# Designing a minibinder for a Spiroplasmavirus-related protein

The target is a Spiroplasmavirus-related protein from Spiroplasma, or possibly one domain of it.

Target sequence: MQNNQKEQQQIVNYVLKMISLKTVDLKLLNRNITEQDVINYLLKIILVDKKIIDVSDAAYYIFNIKLNRIIEFMNNQKITDPDLSLDDFKDMFIKS

Starting binder: QEEPSSFFSKEKAIKILDKAIKELRKKIKEIEENGGDKDSEYYIIAKELLEFLISYLKAKLNQ

All structures here, and all verdicts on whether a mutation helps or hurts binding, are computed rather than measured.

## The N-terminal loop and helix 2

What happens on mutating the binder's serine 5 to lysine, in the loop, and tyrosine 56 to threonine, in helix 2? Predicted binding stays about the same. Tyr56 hydrogen-bonds to target Asp54 and rests against Asp54 and Val55, whereas the shorter threonine only grazes Val55. Lys5 brushes target Ile53, where serine had no lasting contact. The lost hydrogen bond carries no evident cost in this pair. The starting design remains the parent, the best design so far, on which the next step is built.

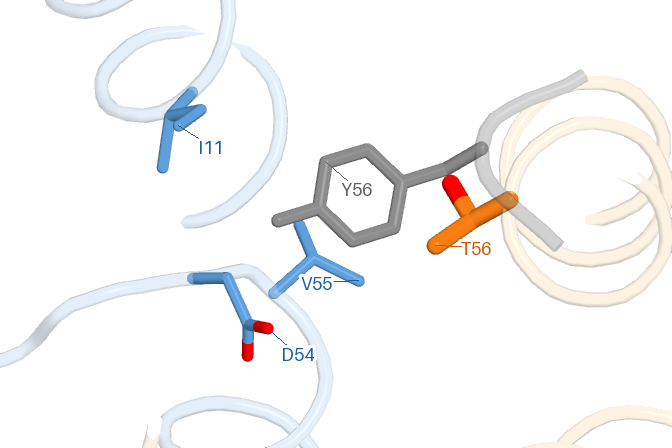
Binder tyrosine 56 to threonine, with the old side chain in gray, the new one in orange, and target Ile11, Asp54 and Val55 in blue. Dashes in these pictures mark polar contacts in a single prediction; a bond that most other predictions lack is treated as absent in the text.

What does mutating phenylalanine 7 to proline do in the binder's loop? The variant scores about level with the parent, which is kept. Phe7 lies against target Lys50, Ile53, Asp57 and Tyr61, and its backbone hydrogen-bonds to Asp57. Proline has neither an aromatic ring nor a backbone NH, and it only skims Asp57 and Tyr61. The extensive contacts of Phe7 apparently contribute less than their appearance suggests.

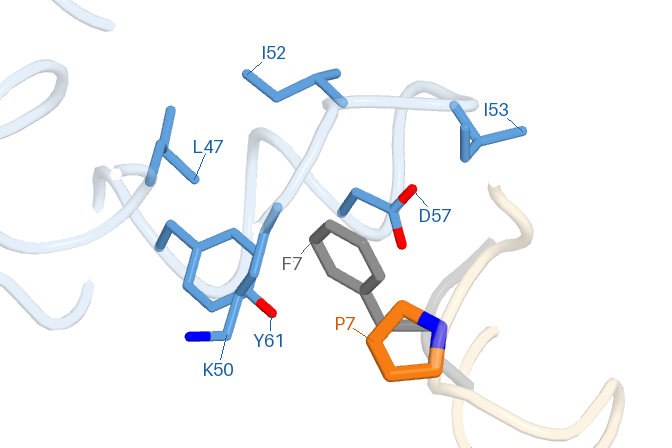
Binder phenylalanine 7 to proline, with target Lys50, Ile53, Asp57 and Tyr61 among the residues drawn.

How does the binder respond to mutating isoleucine 45 to methionine in helix 2? The modelled interaction is essentially unchanged, and the mutation is set aside. Both side chains meet target Leu21, but methionine trades contact with Lys17 for Ser20, while binder Leu49 also reaches Leu21. The position seems to accept either a branched or a flexible hydrophobic residue.

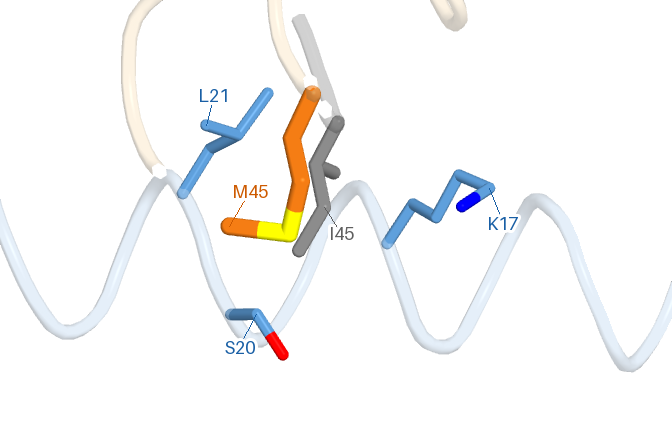
Binder isoleucine 45 to methionine, beside target Lys17, Ser20 and Leu21.

What comes of pairing phenylalanine 7 to valine, in the binder's loop, with lysine 60 to phenylalanine, in helix 2? The pair is expected neither to help nor to hurt, so the parent stays. Val7 keeps no stable hold on the target. Uncharged Phe60 cannot form lysine's salt bridge to target Asp54, and binder Tyr56 loses its hydrogen bond and packing there too. The contacts do not explain why these losses cost so little.

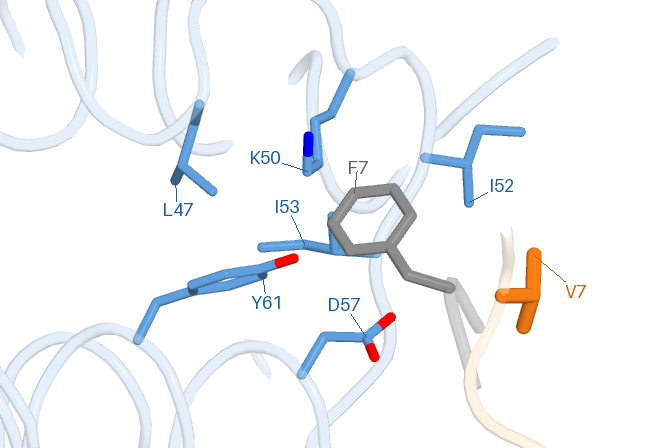
Binder phenylalanine 7 to valine, near target Lys50, Ile53, Asp57 and Tyr61.

Does mutating leucine 49 to isoleucine, midway along the binder's helix 2, make a difference? The variant is predicted to bind about as well as the parent and is not carried forward. Leucine sits against target Tyr14 and Met18. Isoleucine, which branches closer to the backbone, meets Lys17, Met18 and Leu21, and binder Leu53 gains contact with Met18. One way of covering this largely nonpolar surface seems to substitute for another.

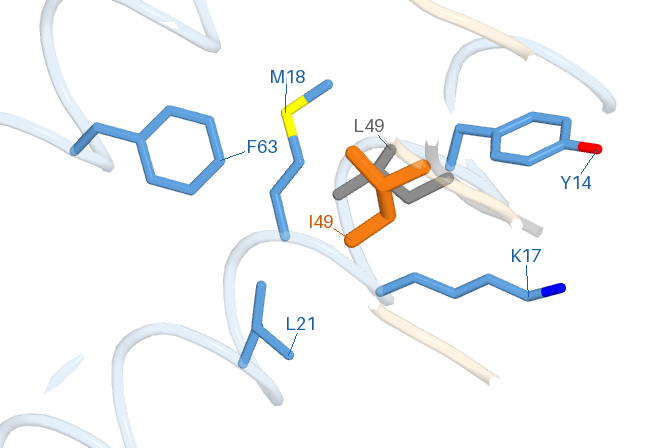
Binder leucine 49 to isoleucine, with target Tyr14, Lys17, Met18, Leu21 and Phe63.

What if phenylalanine 7 to proline comes with arginine 25 to lysine, in the binder's helix 1? Predicted binding holds steady, and the parent is retained. Pro7 again makes only glancing contact with target Asp57 and Tyr61. Position 25 keeps its positive charge, and neither residue there engages the target consistently, which fits a result like that of Pro7 alone.

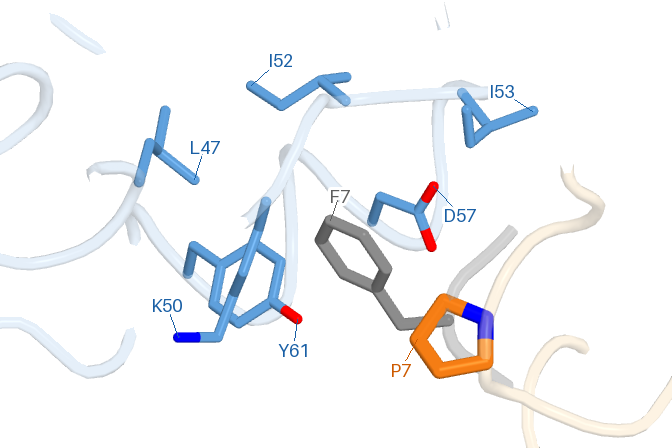
Binder phenylalanine 7 to proline, shown with target Leu47, Lys50, Ile52, Ile53, Asp57 and Tyr61.

## Helix 1 and the loop

What follows from mutating glutamate 2 to proline, in the binder's loop, and glutamate 23 to methionine, in helix 1? This step is predicted to improve binding, and the variant becomes the parent. Glu23 had no regular partner, but Met23 settles against target Phe63. Methionine's flexible, sulfur-containing side chain suits an aromatic ring, so this contact is a plausible source of the gain. Position 2 makes no lasting target contact before or after, but the mutations come together and neither can be given sole credit.

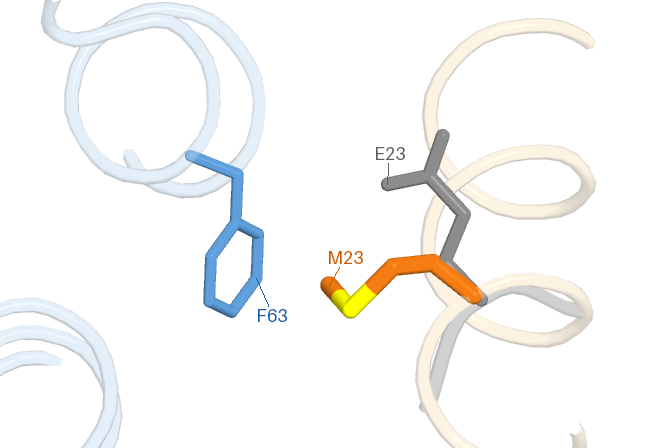
Binder glutamate 23 to methionine, next to target Phe63.

How does phenylalanine 7 to tyrosine fare in this parent's loop? It scores about the same and is not kept. Here Phe7 contacts target Leu47, Lys50, Asp57 and Tyr61. Tyrosine lies instead along Lys50, Lys51 and Ile53, adding a hydrogen bond to the Lys51 backbone and preserving its own backbone bond to Asp57. Binder Phe8 loses touch with target Tyr61. The contacts appear to be rearranged without net benefit.

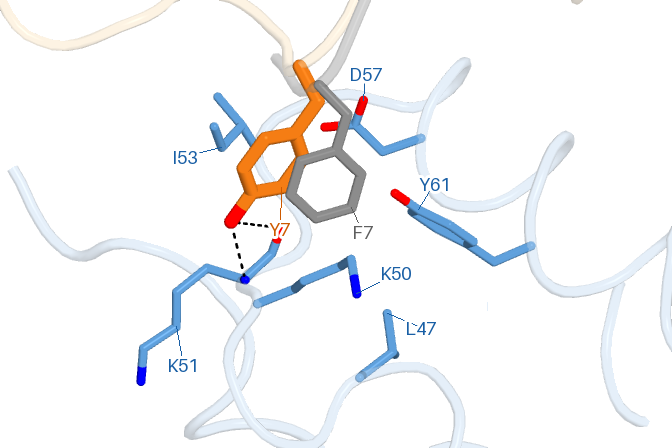
Binder phenylalanine 7 to tyrosine, among target Leu47, Lys50, Lys51, Ile53, Asp57 and Tyr61.

## Along the two helices

What is the effect of mutating alanine 46 to asparagine and glutamate 48 to aspartate, both in the binder's helix 2? The modelled interaction gets weaker, and both are dropped. Asn46 still meets target Leu21, and Asp48 keeps the salt bridge to target Lys17 while adding contact with Tyr14. Elsewhere, packing is lost between binder Pro4 and target Ile53, and between binder Tyr42 and target Asp25. A polar amide may sit poorly against leucine, or the shorter acid may strain the salt bridge. This step cannot separate the two.

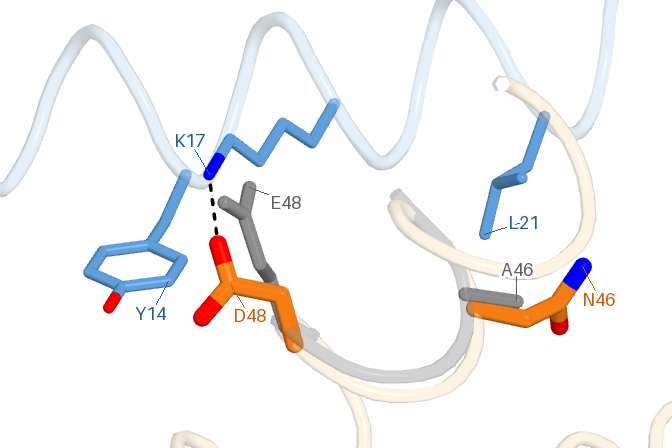
Binder glutamate 48 to aspartate and alanine 46 to asparagine, with target Tyr14, Lys17 and Leu21.

What about alanine 20 to isoleucine in the binder's helix 1? It is predicted to bind worse, so the parent keeps alanine. Both residues contact target Phe63, and the contacts alone do not explain the decline. Perhaps the helix approaches the ring so closely that a methyl group fits more comfortably than a bulky, branched side chain.

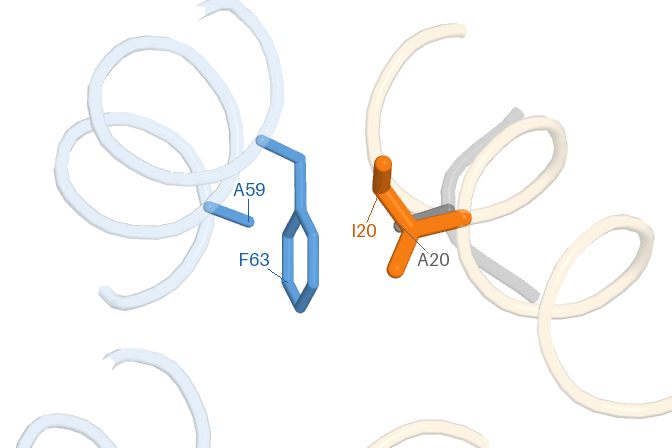
Binder alanine 20 to isoleucine, beside target Ala59 and Phe63.

What does glutamate 30 to aspartate do, further along the same binder helix? It leaves predicted binding about where it was, and the parent stands. Neither acid has a persistent target contact and the charge is conserved, so the interface probably feels little difference.

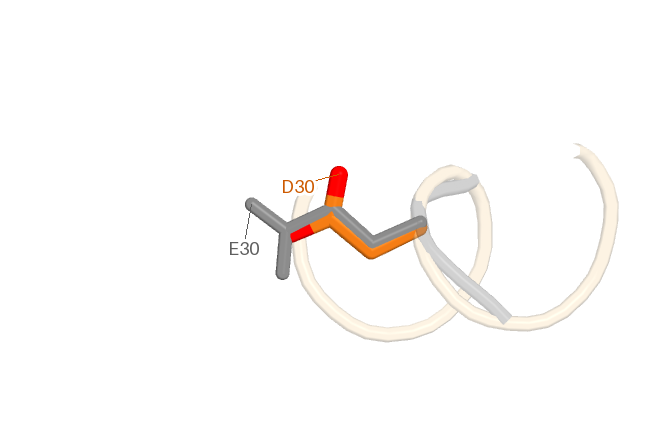
Binder glutamate 30 to aspartate, with no target residue near enough to draw.

How do alanine 13 to phenylalanine and methionine 23 to phenylalanine work together in the binder's helix 1? The variant scores far below the parent and is discarded. Ala13 only brushes target Asp54 and Ser56, while Phe13 presses against Ser56. Phe23 merely grazes target Asp25 and Phe63, giving up methionine's closer fit to Phe63. In the loop, binder Pro4 leaves target Ile53, and binder Phe7 loses its contact with target Lys50 and its backbone bond to Asp57. One or both rigid rings may keep the helix from seating properly.

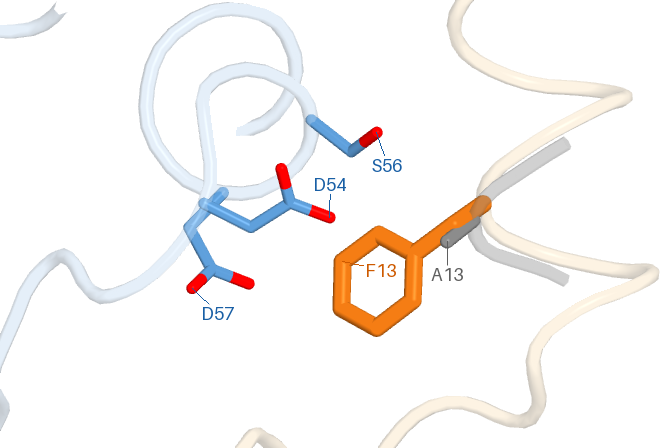
Binder alanine 13 to phenylalanine, near target Asp54, Ser56 and Asp57.

What happens with methionine 23 to leucine in the binder's helix 1 and leucine 49 to histidine in helix 2? The pair is predicted to impair binding severely and is not adopted. The variant cannot be placed reliably on the target, so its contacts are unknown. In the parent, Met23 meets target Phe63, and Leu49 nestles among target Tyr14, Lys17, Met18 and Leu21. Since isoleucine was tolerated at 49, burying a polar histidine is a reasonable suspect, although Leu23 may also contribute.

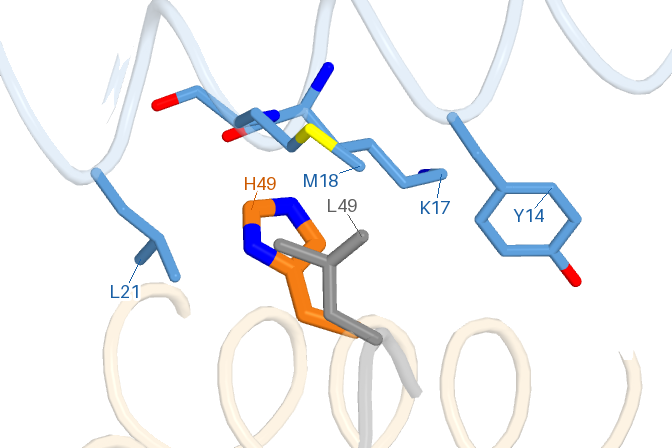
Binder leucine 49 to histidine, with the variant laid onto the parent's pose beside target Tyr14, Lys17, Met18 and Leu21.

## The loop and its adjoining helix

How does phenylalanine 7 to proline behave in a binder that carries Pro2 and Met23? The modelled interaction is about as strong as before, and the parent is unchanged. Proline replaces the ring's packing and the backbone hydrogen bond with light contact at target Asp57 and Tyr61, and binder Phe8 parts from Tyr61. Position 7 appears permissive in this background too.

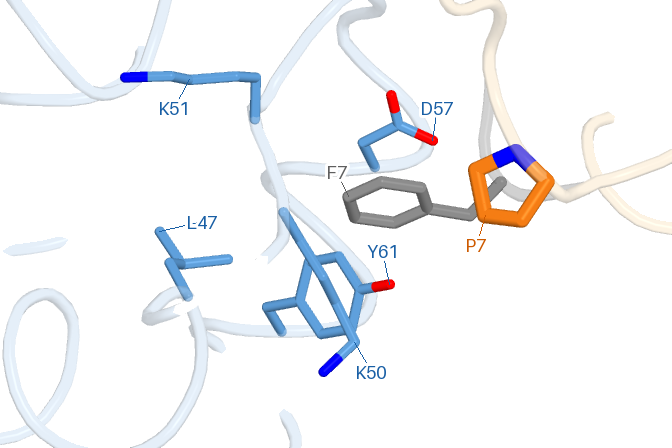
Binder phenylalanine 7 to proline, alongside target Leu47, Lys50, Lys51, Asp57 and Tyr61.

What results from combining alanine 13 to leucine with alanine 20 to isoleucine in the binder's helix 1? The combination is expected to hurt, and both alanines stay. Leu13 skims target Asp54, Ser56 and Asp57, while Ile20 reaches target Ala59 as well as Phe63. Binder Glu48 gains packing against target Lys17, but binder Pro4, Phe7 and Phe8 lose theirs against target Ile53, Asp57 and Tyr61, respectively. Ile20 alone also scored below the parent, so it may account for the decline, leaving the effect of Leu13 uncertain.

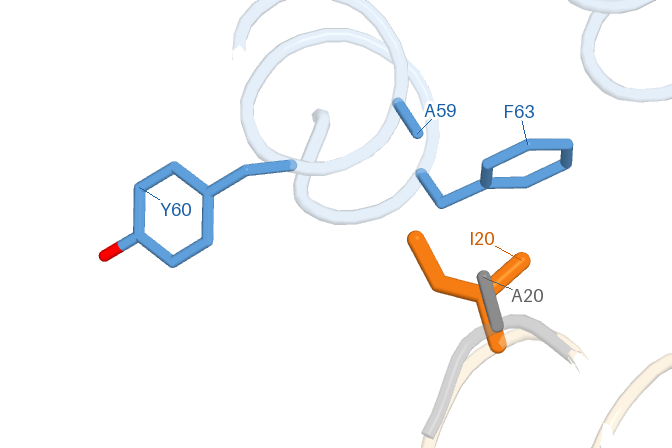
Binder alanine 20 to isoleucine, with target Ala59, Tyr60 and Phe63.

What does mutating phenylalanine 8 to proline do in the binder's loop? The variant is predicted to bind better and becomes the parent. Phe8 lay against target Asp57, Tyr60 and Tyr61, whereas Pro8 has no settled target contact. Binder Pro4 and Phe7 also release target Ile53 and Lys50, and binder Ser6 loses its hydrogen bond to Asp57. At the binder's other end, Tyr56, Lys60 and Gln63 gain hydrogen bonds to the backbone of target Ser96. Proline restricts backbone shape, so it may redirect the loop in a way that lets the two C-terminal ends meet, though that link is an inference.

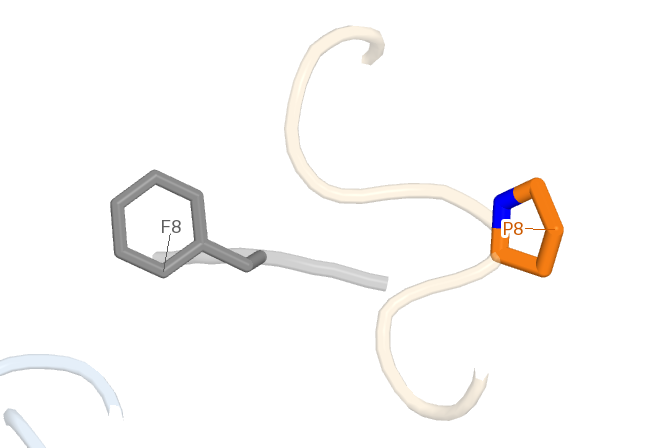
Binder phenylalanine 8 to proline, with the old binder laid onto the new pose and no target residue close enough to draw.

## The whole interface

The best design carries glutamate 2 to proline, phenylalanine 8 to proline and glutamate 23 to methionine. It scores far above the starting binder, and its interface is predicted with confidence.

Final binder: QPEPSSFPSKEKAIKILDKAIKMLRKKIKEIEENGGDKDSEYYIIAKELLEFLISYLKAKLNQ

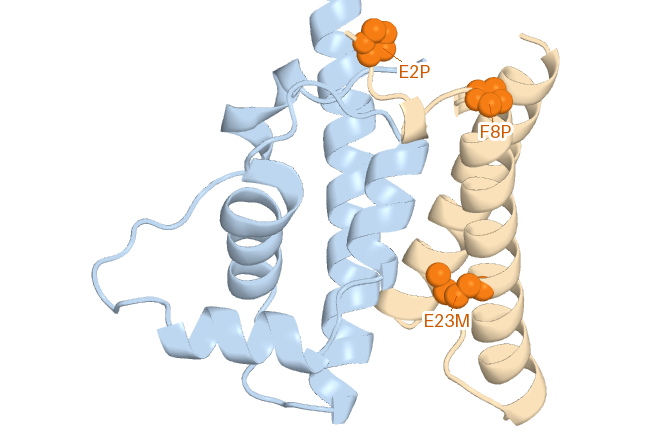
The final complex, with the target in pale blue, the binder in pale orange and the side chains that differ from the start as orange spheres.

## What the target wants from a binder

The predictions favor a hydrophobic face spread over two binder helices. On helix 1, Ile16 and Leu17 meet target Ser56, with Ile16 also against Tyr60. Target Phe63 appears best served by a small alanine at binder position 20 and a flexible methionine at 23. On helix 2, Tyr42, Ile45, Ala46 and Leu49 gather around target Leu21, and binder Phe52 covers target Tyr14 and Val55. Methionine at 45 and isoleucine at 49 are tolerated.

Polar contacts border this face in the favored model. Binder Lys27, Glu48 and Lys60 form salt bridges with target Asp25, Lys17 and Asp54, respectively, although the last seemed dispensable in the starting design. Binder Tyr42 hydrogen-bonds to target Asp25, and binder Tyr56, Lys60 and Gln63 to target Ser96. The binder's loop seems to need little grip: position 7 accepts varied residues, and proline is favored over phenylalanine at 8.

The predictions argue against isoleucine at binder position 20. They also disfavor asparagine at 46 with aspartate at 48 and, more strongly, phenylalanines at 13 and 23, or histidine at 49 with leucine at 23, all judged only as pairs. Overall, they favor keeping the central face nonpolar and avoiding extra bulk where helix 1 already lies close to the target.